# Fitting a minibinder to the delta subunit of RNA polymerase

The site posed a problem of mixed chemistry: a modest patch of aliphatic side chains, bordered by acids, lysines and loops. A binder had to cover the nonpolar surface without leaving the neighboring polar groups short of partners. The target was DNA-directed RNA polymerase subunit delta from Mycoplasmatota, possibly a single domain of it, and the binder had 80 residues. All structures and binding effects here were inferred by computation, not observed.

Target sequence: MKTMINLAKEILNNTKDLEFEEIFLYVKEHLYERWVKDLPKLSDEEEKNLLTKKRGELYKLLTVDSNFKRLNDGKWTTQVVDSIF

Starting binder: MSEKEKIEKAIKEVEKILKKYGQGSEEGLEALKKLFARIANEFSEEEYLKFIKALGLKNPDISMKILEMAYEIKDLYFNQ

Backbone model:
């Protein structure tokens, strides 16, 4: 139902900016069971490799999608800043 | 707008970028990447795949790098 990009938008709409890892942990919390659903039990190394792959996918999404901007301090925000006016 | 009309419009947008920048410029490739991402946001996975296939059929000389980029975007948006 929810996708990686939908979850990233969701948490950044609730929090003005976040570190990449904070966004990833939110995504993982919601999608991890889906990622492993059809896999045999993973070794620690296999799980590390899966999560590294999924981090790479998230990073590419944040870079390519125009809704996300990387700030000078390395944090991420949506292109539309939820600012107090 | 029908699925066919959505796909035809998306193909025309790609062709406009190709005409403006050619197939090998970094500026054109970046514009295409952003365009594919926008299309992936708007389309279902099924519609996006039909779009890529139709794009390749209508533009048989399109570079493999551009088609690979389109499939990378598909995987990013539609694979969990």
């Amino acid at each position: 139902m929810k996708t990686m990009i939908n979850l990233a938008k969701e948490i950044l709409n609730n929090t003005k900016d976040l570190e990449f890892e904070e966004i990833f942990l939110y995504v993982k919390e919601h999608l991890y069971e889906r990622w492993v659903k059809d896999l045999p039990k993973l070794s620690d190394e296999e799980e590390k490799n899966l999560l590294t792959k999924k981090r790479g996918e998230l990073y590419k999404l944040l870079t390519v999608d125009s809704n996300f901007k990387r700030l000078n301090d390395g944090k991420w925000t949506t292109q539309v800043v939820d600012s107090i006016f | 707008m029908s699925e066919k009309e959505k796909i035809e419009k998306a193909i025309k947008e790609v062709e406009k970028i190709l005409k403006k920048y050619g197939q090998g410029s970094e500026e054109g490739l970046e514009a295409l990447k952003k365009l594919f991402a926008r299309i992936a946001n708007e389309f279902s996975e099924e519609e996006y795949l039909k779009f890529i296939k139709a794009l390749g059929l209508k533009n048989p000389d399109i570079s493999m790098k551009i088609l690979e980029m389109a499939y990378e975007i598909k995987d990013l948006y539609f694979n969990q």

In the starting model, binder helix 2 placed Lys33 and Ala37 against target Val64, and Asn41 hydrogen-bonded to target Asp65. From helix 4, Leu76 lay against target Glu57, Lys60 and Leu61, while Tyr77 covered target Ile5, Leu61 and Asp65 and hydrogen-bonded to that aspartate. The binder's terminal Gln80 rested on target Thr3.

A script chose the mutations, all in the binder, and applied each set to the incumbent, the best design so far.

## Y71K

Y71K performed about as well as the starting design in silico. Neither tyrosine nor lysine at this helix 4 position made steady contact with the target, which probably explained why exchanging a ring for a charge mattered so little.

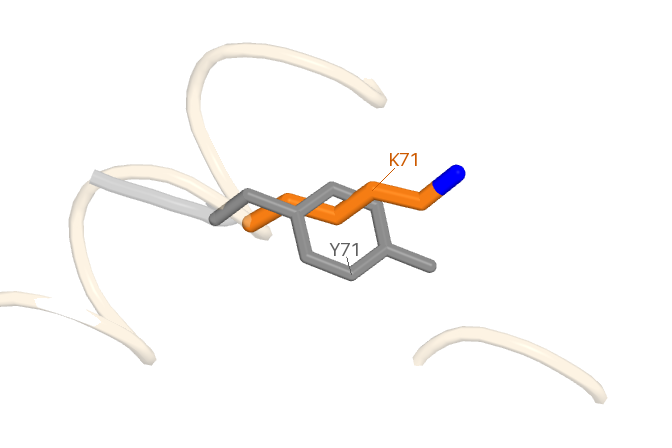
Y71K, with no target residue near enough to draw; close-ups show the old side chain in gray, the new one in orange and target residues in blue. Each close-up shows one of several predicted models, with close polar atoms joined by dashes; only those that persist from model to model count as bonds in the text.

## N41S

With N41S, the computed standing was essentially unchanged. The shorter serine in helix 2 lost the hydrogen bond to target Asp65 and found no steady replacement. That bond appeared dispensable in this background, perhaps because binder Tyr77 also served the carboxylate.

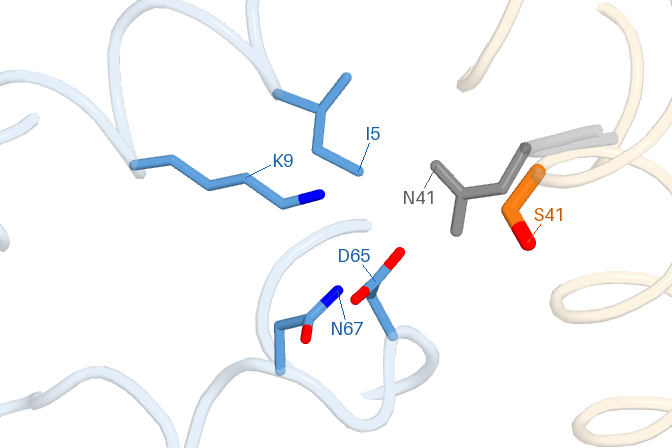
N41S beside target Ile5, Lys9, Asp65 and Asn67.

## L76A, Y77M and Q80A

The combination of L76A, Y77M and Q80A roughly matched the incumbent in silico. All three positions, at the binder's C-terminal end, lost their steady contacts, including the packing on target Leu61 and the hydrogen bond to Asp65. The binder adopted a different pose, so the tie said little about their worth in the original one.

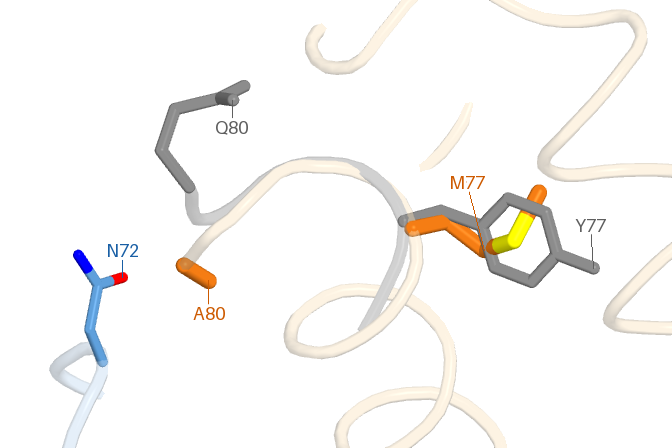
Q80A and Y77M near target Asn72, with the old binder laid onto the new pose.

## K34E, I73Y and Y77D

Together, K34E, I73Y and Y77D underperformed in silico, and the binder could not be placed with confidence. Binder Lys34 had grazed target Thr63 and Val64, and Ile73 had grazed Val64. Asp77 would have put a carboxylate where tyrosine had bonded to target Asp65, a plausible source of repulsion, but no single mutation could be blamed.

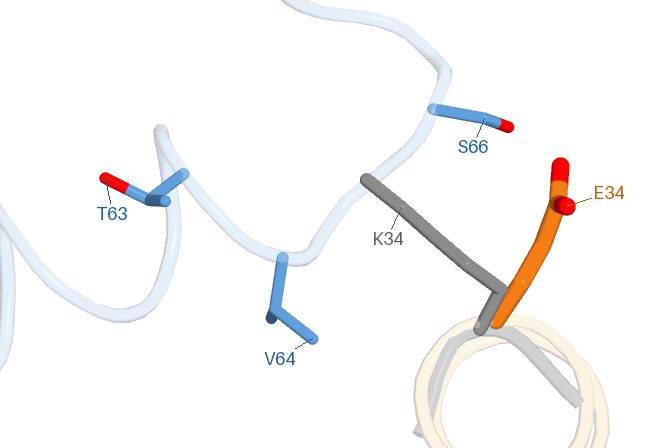
K34E near target Thr63, Val64 and Ser66, with the variant laid onto the earlier pose.

## K33E

On its own, K33E underperformed the incumbent in silico. The helix 2 lysine had leaned on target Val64, whereas the glutamate variant had no reliable pose. A negative charge may have suited this nonpolar spot beside target Asp65 poorly, though there were no new contacts against which to check that idea.

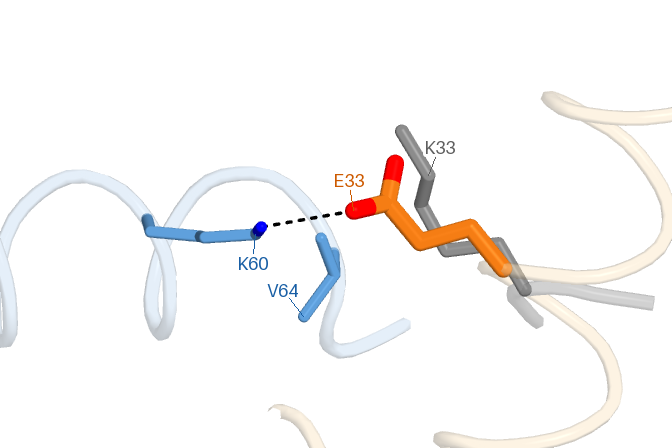
K33E with target Lys60 and Val64.

## Y77H

Y77H left the design about level with the incumbent in silico. Histidine retained none of the tyrosine's steady contacts with target Ile5, Leu61 and Asp65, and the binder docked differently. The smaller, more polar ring apparently could not hold the original arrangement. The starting design remained the incumbent.

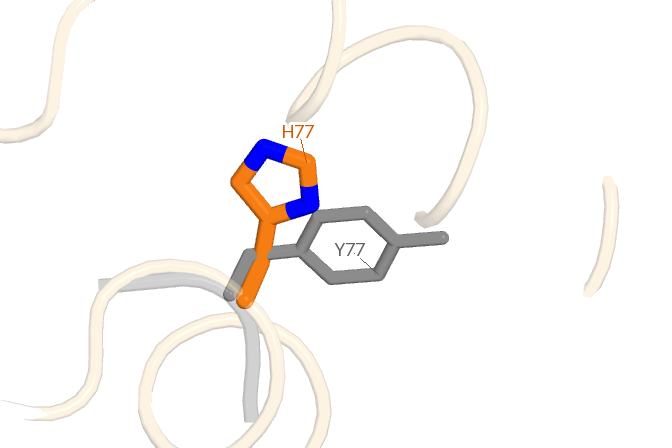
Y77H with the old binder laid onto the new pose and no target residue within drawing range.

## R38Q

R38Q outperformed the starting design by a wide margin in silico and became the incumbent. Arg38, in helix 2, had made no steady target contact, but glutamine packed against Ile84 in the target's C-terminal tail. Binder Met1 and Lys6 now met target Phe85, and binder Lys9 hydrogen-bonded to the Ile84 backbone, while Gln80 left target Thr3. The shorter, neutral side chain seemed to let the tail settle against helices 1 and 2, extending the interface.

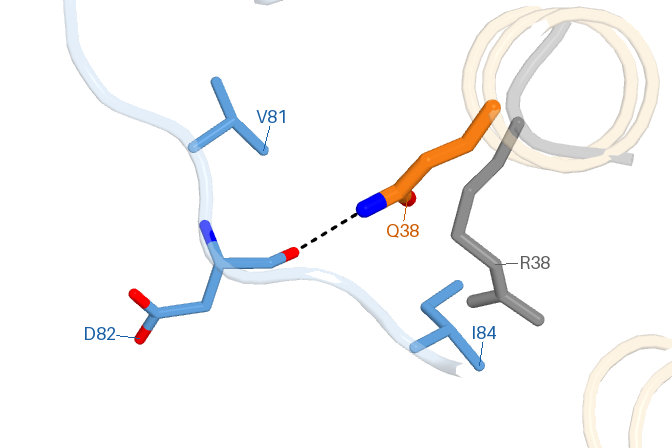
R38Q with target Val81, Asp82 and Ile84.

## K9N, E42Q and L76D

The design carrying K9N, E42Q and L76D underperformed heavily in silico. Binder Lys9 and Glu42 had held the target's tail, the glutamate through hydrogen bonds to Ser83 and the backbone of Ile84 and Phe85. Leu76 had covered target Glu57, Lys60 and Leu61. None of the replacements kept a steady contact, and the pose changed. Both parts of the interface had been altered at once, so the damage could not be apportioned.

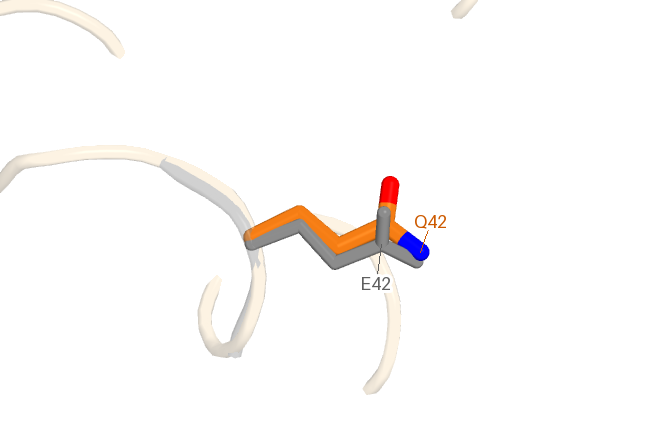
E42Q with the old binder laid onto the new pose and no target residue close enough to show.

## N41F

In silico, N41F underperformed the incumbent. Phenylalanine gained packing on target Ile5 but could not hydrogen-bond to Asp65, and binder Lys9 lost its bond to the target Ile84 backbone. Since serine had earlier dropped the Asp65 bond without penalty, the likelier problem was a bulky nonpolar ring in a polar corner.

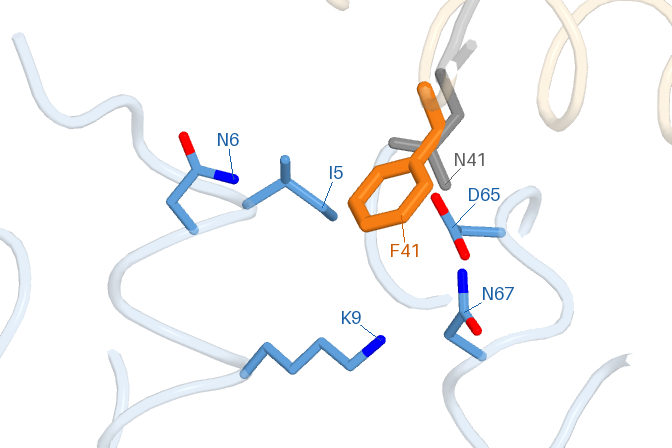
N41F among target Ile5, Asn6, Lys9, Asp65 and Asn67.

## I39W

I39W underperformed by a large margin in silico. Ile39, in helix 2, had packed against target Phe85, and tryptophan made no steady target contact. Binder Met1 and Lys6 also lost Phe85, and Lys9 lost its bond to target Ile84. The indole may have filled the space that the target's own ring needed.

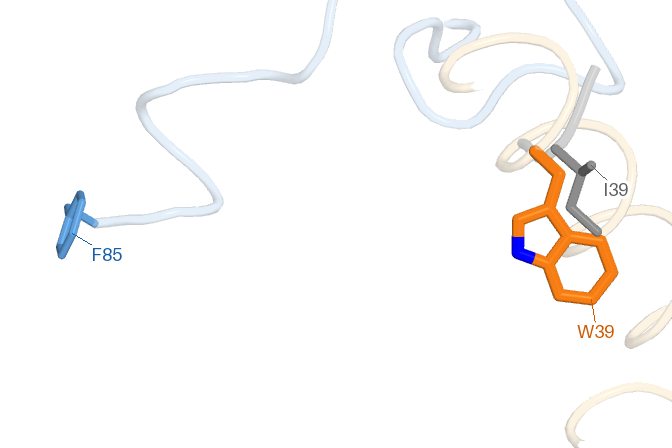
I39W next to target Phe85.

## Q80N

Q80N strongly outperformed the incumbent in silico and was carried forward with R38Q. In the incumbent, the terminal Gln80 had packed on target Met4 and hydrogen-bonded to its backbone. Asparagine kept both interactions and added a hydrogen bond from its own backbone to target Trp35. Removing one methylene probably drew the chain end into a position where both bonds could form.

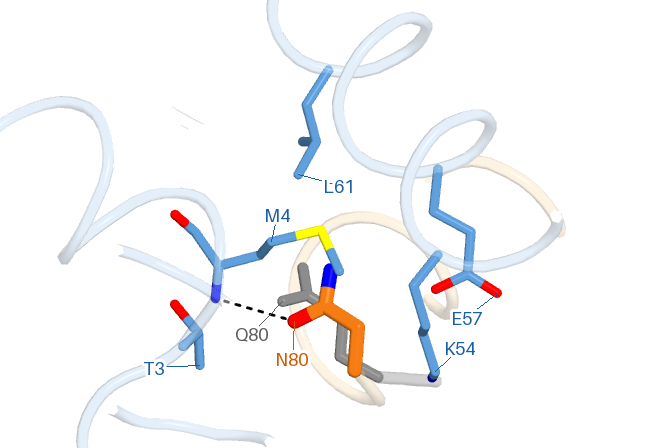
Q80N with target Thr3, Met4, Lys54, Glu57 and Leu61.

## K6R, K33A and F43L

As a set, K6R, K33A and F43L outperformed the incumbent in silico, and all three were kept. Arg6 in helix 1 and Leu43 in the loop after helix 2 packed on target Phe85 as their predecessors had, though binder Ile39 lost that contact. Ala33 only brushed target Val64, so the lysine's packing there was evidently not essential. The contacts did not explain the gain, and no mutation could be singled out.

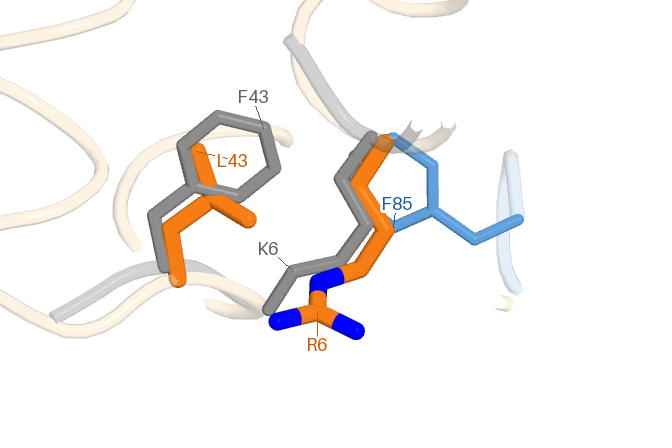
K6R and F43L around target Phe85.

## L76Y

With L76Y, the design underperformed severely in silico. Tyrosine still lay against target Glu57, Lys60 and Leu61, and binder Lys34 gained packing on target Val64. Binder Asn80 acquired a bond to target Glu57 and a backbone-to-backbone bond with Met4, but lost the one to Trp35. The larger ring may have nudged the end of helix 4 out of place, at a cost the added contacts did not repay.

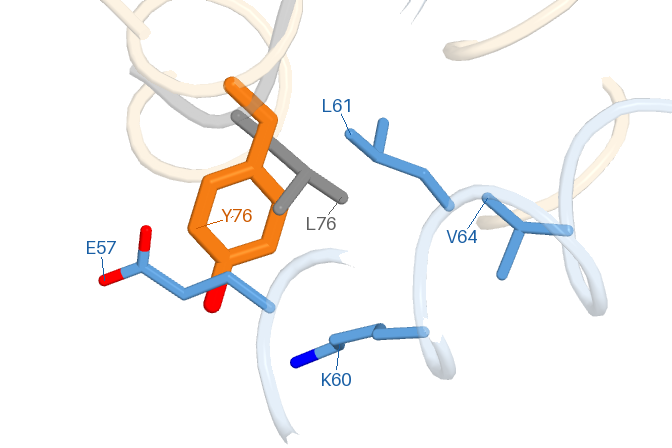
L76Y against target Glu57, Lys60, Leu61 and Val64.

## N80D

N80D, a change of charge with little change of shape, underperformed in silico. The binder's last residue lost its hydrogen bonds to target Met4 and Trp35 and only skimmed those residues, Thr3, Leu31 and Arg34. Aspartate lacks the amide's hydrogen-bond donor, and an extra negative charge near target Glu57 was probably unwelcome.

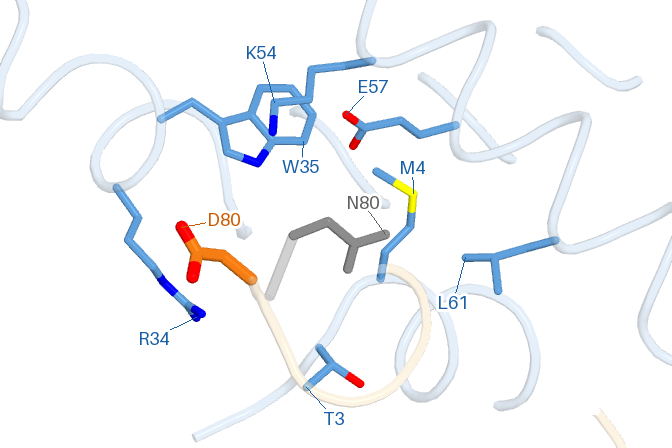
N80D among target Thr3, Met4, Arg34, Trp35, Lys54, Glu57 and Leu61.

## K34R

K34R made no appreciable difference in silico and was not retained. Arginine, like lysine, made only glancing contact with target Thr63 and Val64, as expected of a conservative exchange at the rim of the interface.

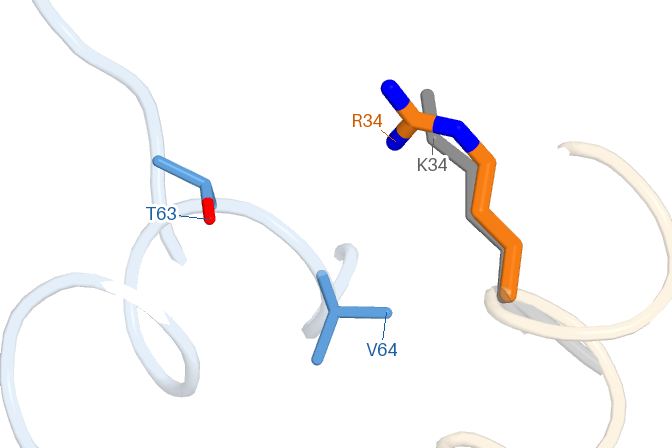
K34R beside target Thr63 and Val64.

## M1F, Q38R and Y77W

Combining M1F, Q38R and Y77W gave a design that greatly underperformed in silico. Position 38 lost its packing on target Ile84 and its hydrogen bond to the Asp82 backbone, and binder residues 1, 6, 9 and 10 all released target Phe85. Trp77 still covered target Ile5, Leu61 and Asp65, but without the hydrogen bond. The earlier R38Q result made the restored arginine a natural suspect, although the other mutations could have contributed.

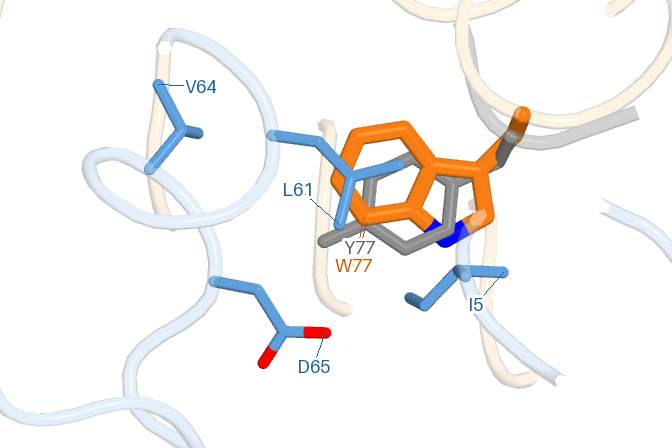
Y77W with target Ile5, Leu61, Val64 and Asp65.

## L76A

Taken alone, L76A underperformed the incumbent in silico. Alanine reached target Leu61 but no longer Glu57 or Lys60. As with tyrosine here, binder Asn80 gave up target Trp35 and gained bonds to Glu57 and, backbone to backbone, Met4. That larger and smaller side chains caused the same shift suggested that leucine set the spacing for the binder's terminus.

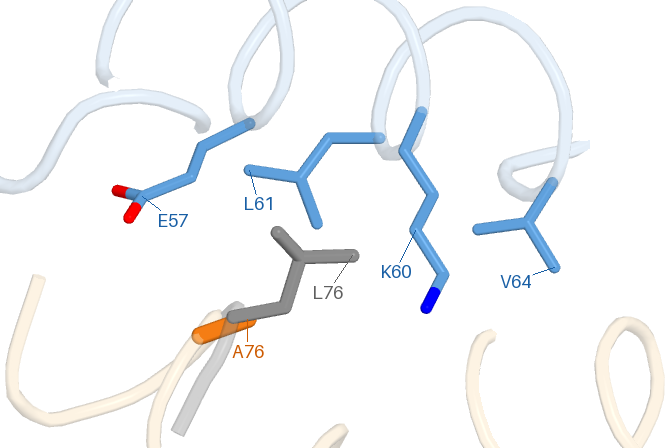
L76A with target Glu57, Lys60, Leu61 and Val64.

## The best design

The best design carried R38Q, Q80N, K6R, K33A and F43L. It far outperformed the starting binder in silico, with a confidently predicted interface.

Final binder: MSEKERIEKAIKEVEKILKKYGQGSEEGLEALAKLFAQIANELSEEEYLKFIKALGLKNPDISMKILEMAYEIKDLYFNN

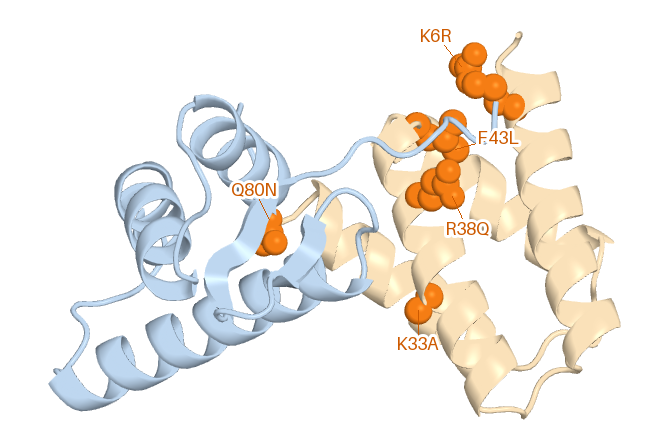
The final complex, with the target in pale blue, the binder in pale orange and the mutated side chains as orange spheres.

## What the target wanted

On the target's helical face, the predictions favored a medium-sized aliphatic side chain, leucine, at binder position 76, over target Leu61. Tyr77 supplied both a ring for target Ile5 and Leu61 and a hydroxyl for Asp65, while binder Ala37 and Ile73 covered target Val64. Position 41 did best small and polar, and its asparagine finally bonded to target Lys9 and Asp65. At position 80, a short neutral amide bridged target Met4 and Trp35.

For the target's tail, the predictions favored glutamine at binder position 38, against target Asp82 and Ile84. Binder Glu42 supplied hydrogen bonds to target Ser83 and the Ile84 backbone, and Met1, Arg6, Lys9, Ala10 and Leu43 cradled target Phe85, though none of these was tested alone.

The predictions disfavored arginine at binder position 38, acids at 33 and 80, bulky aromatics at 39, 41 and 76, and trimming 76 to alanine. Added contacts did not guarantee better predicted binding, and the largest gains came from shorter, neutral amide side chains.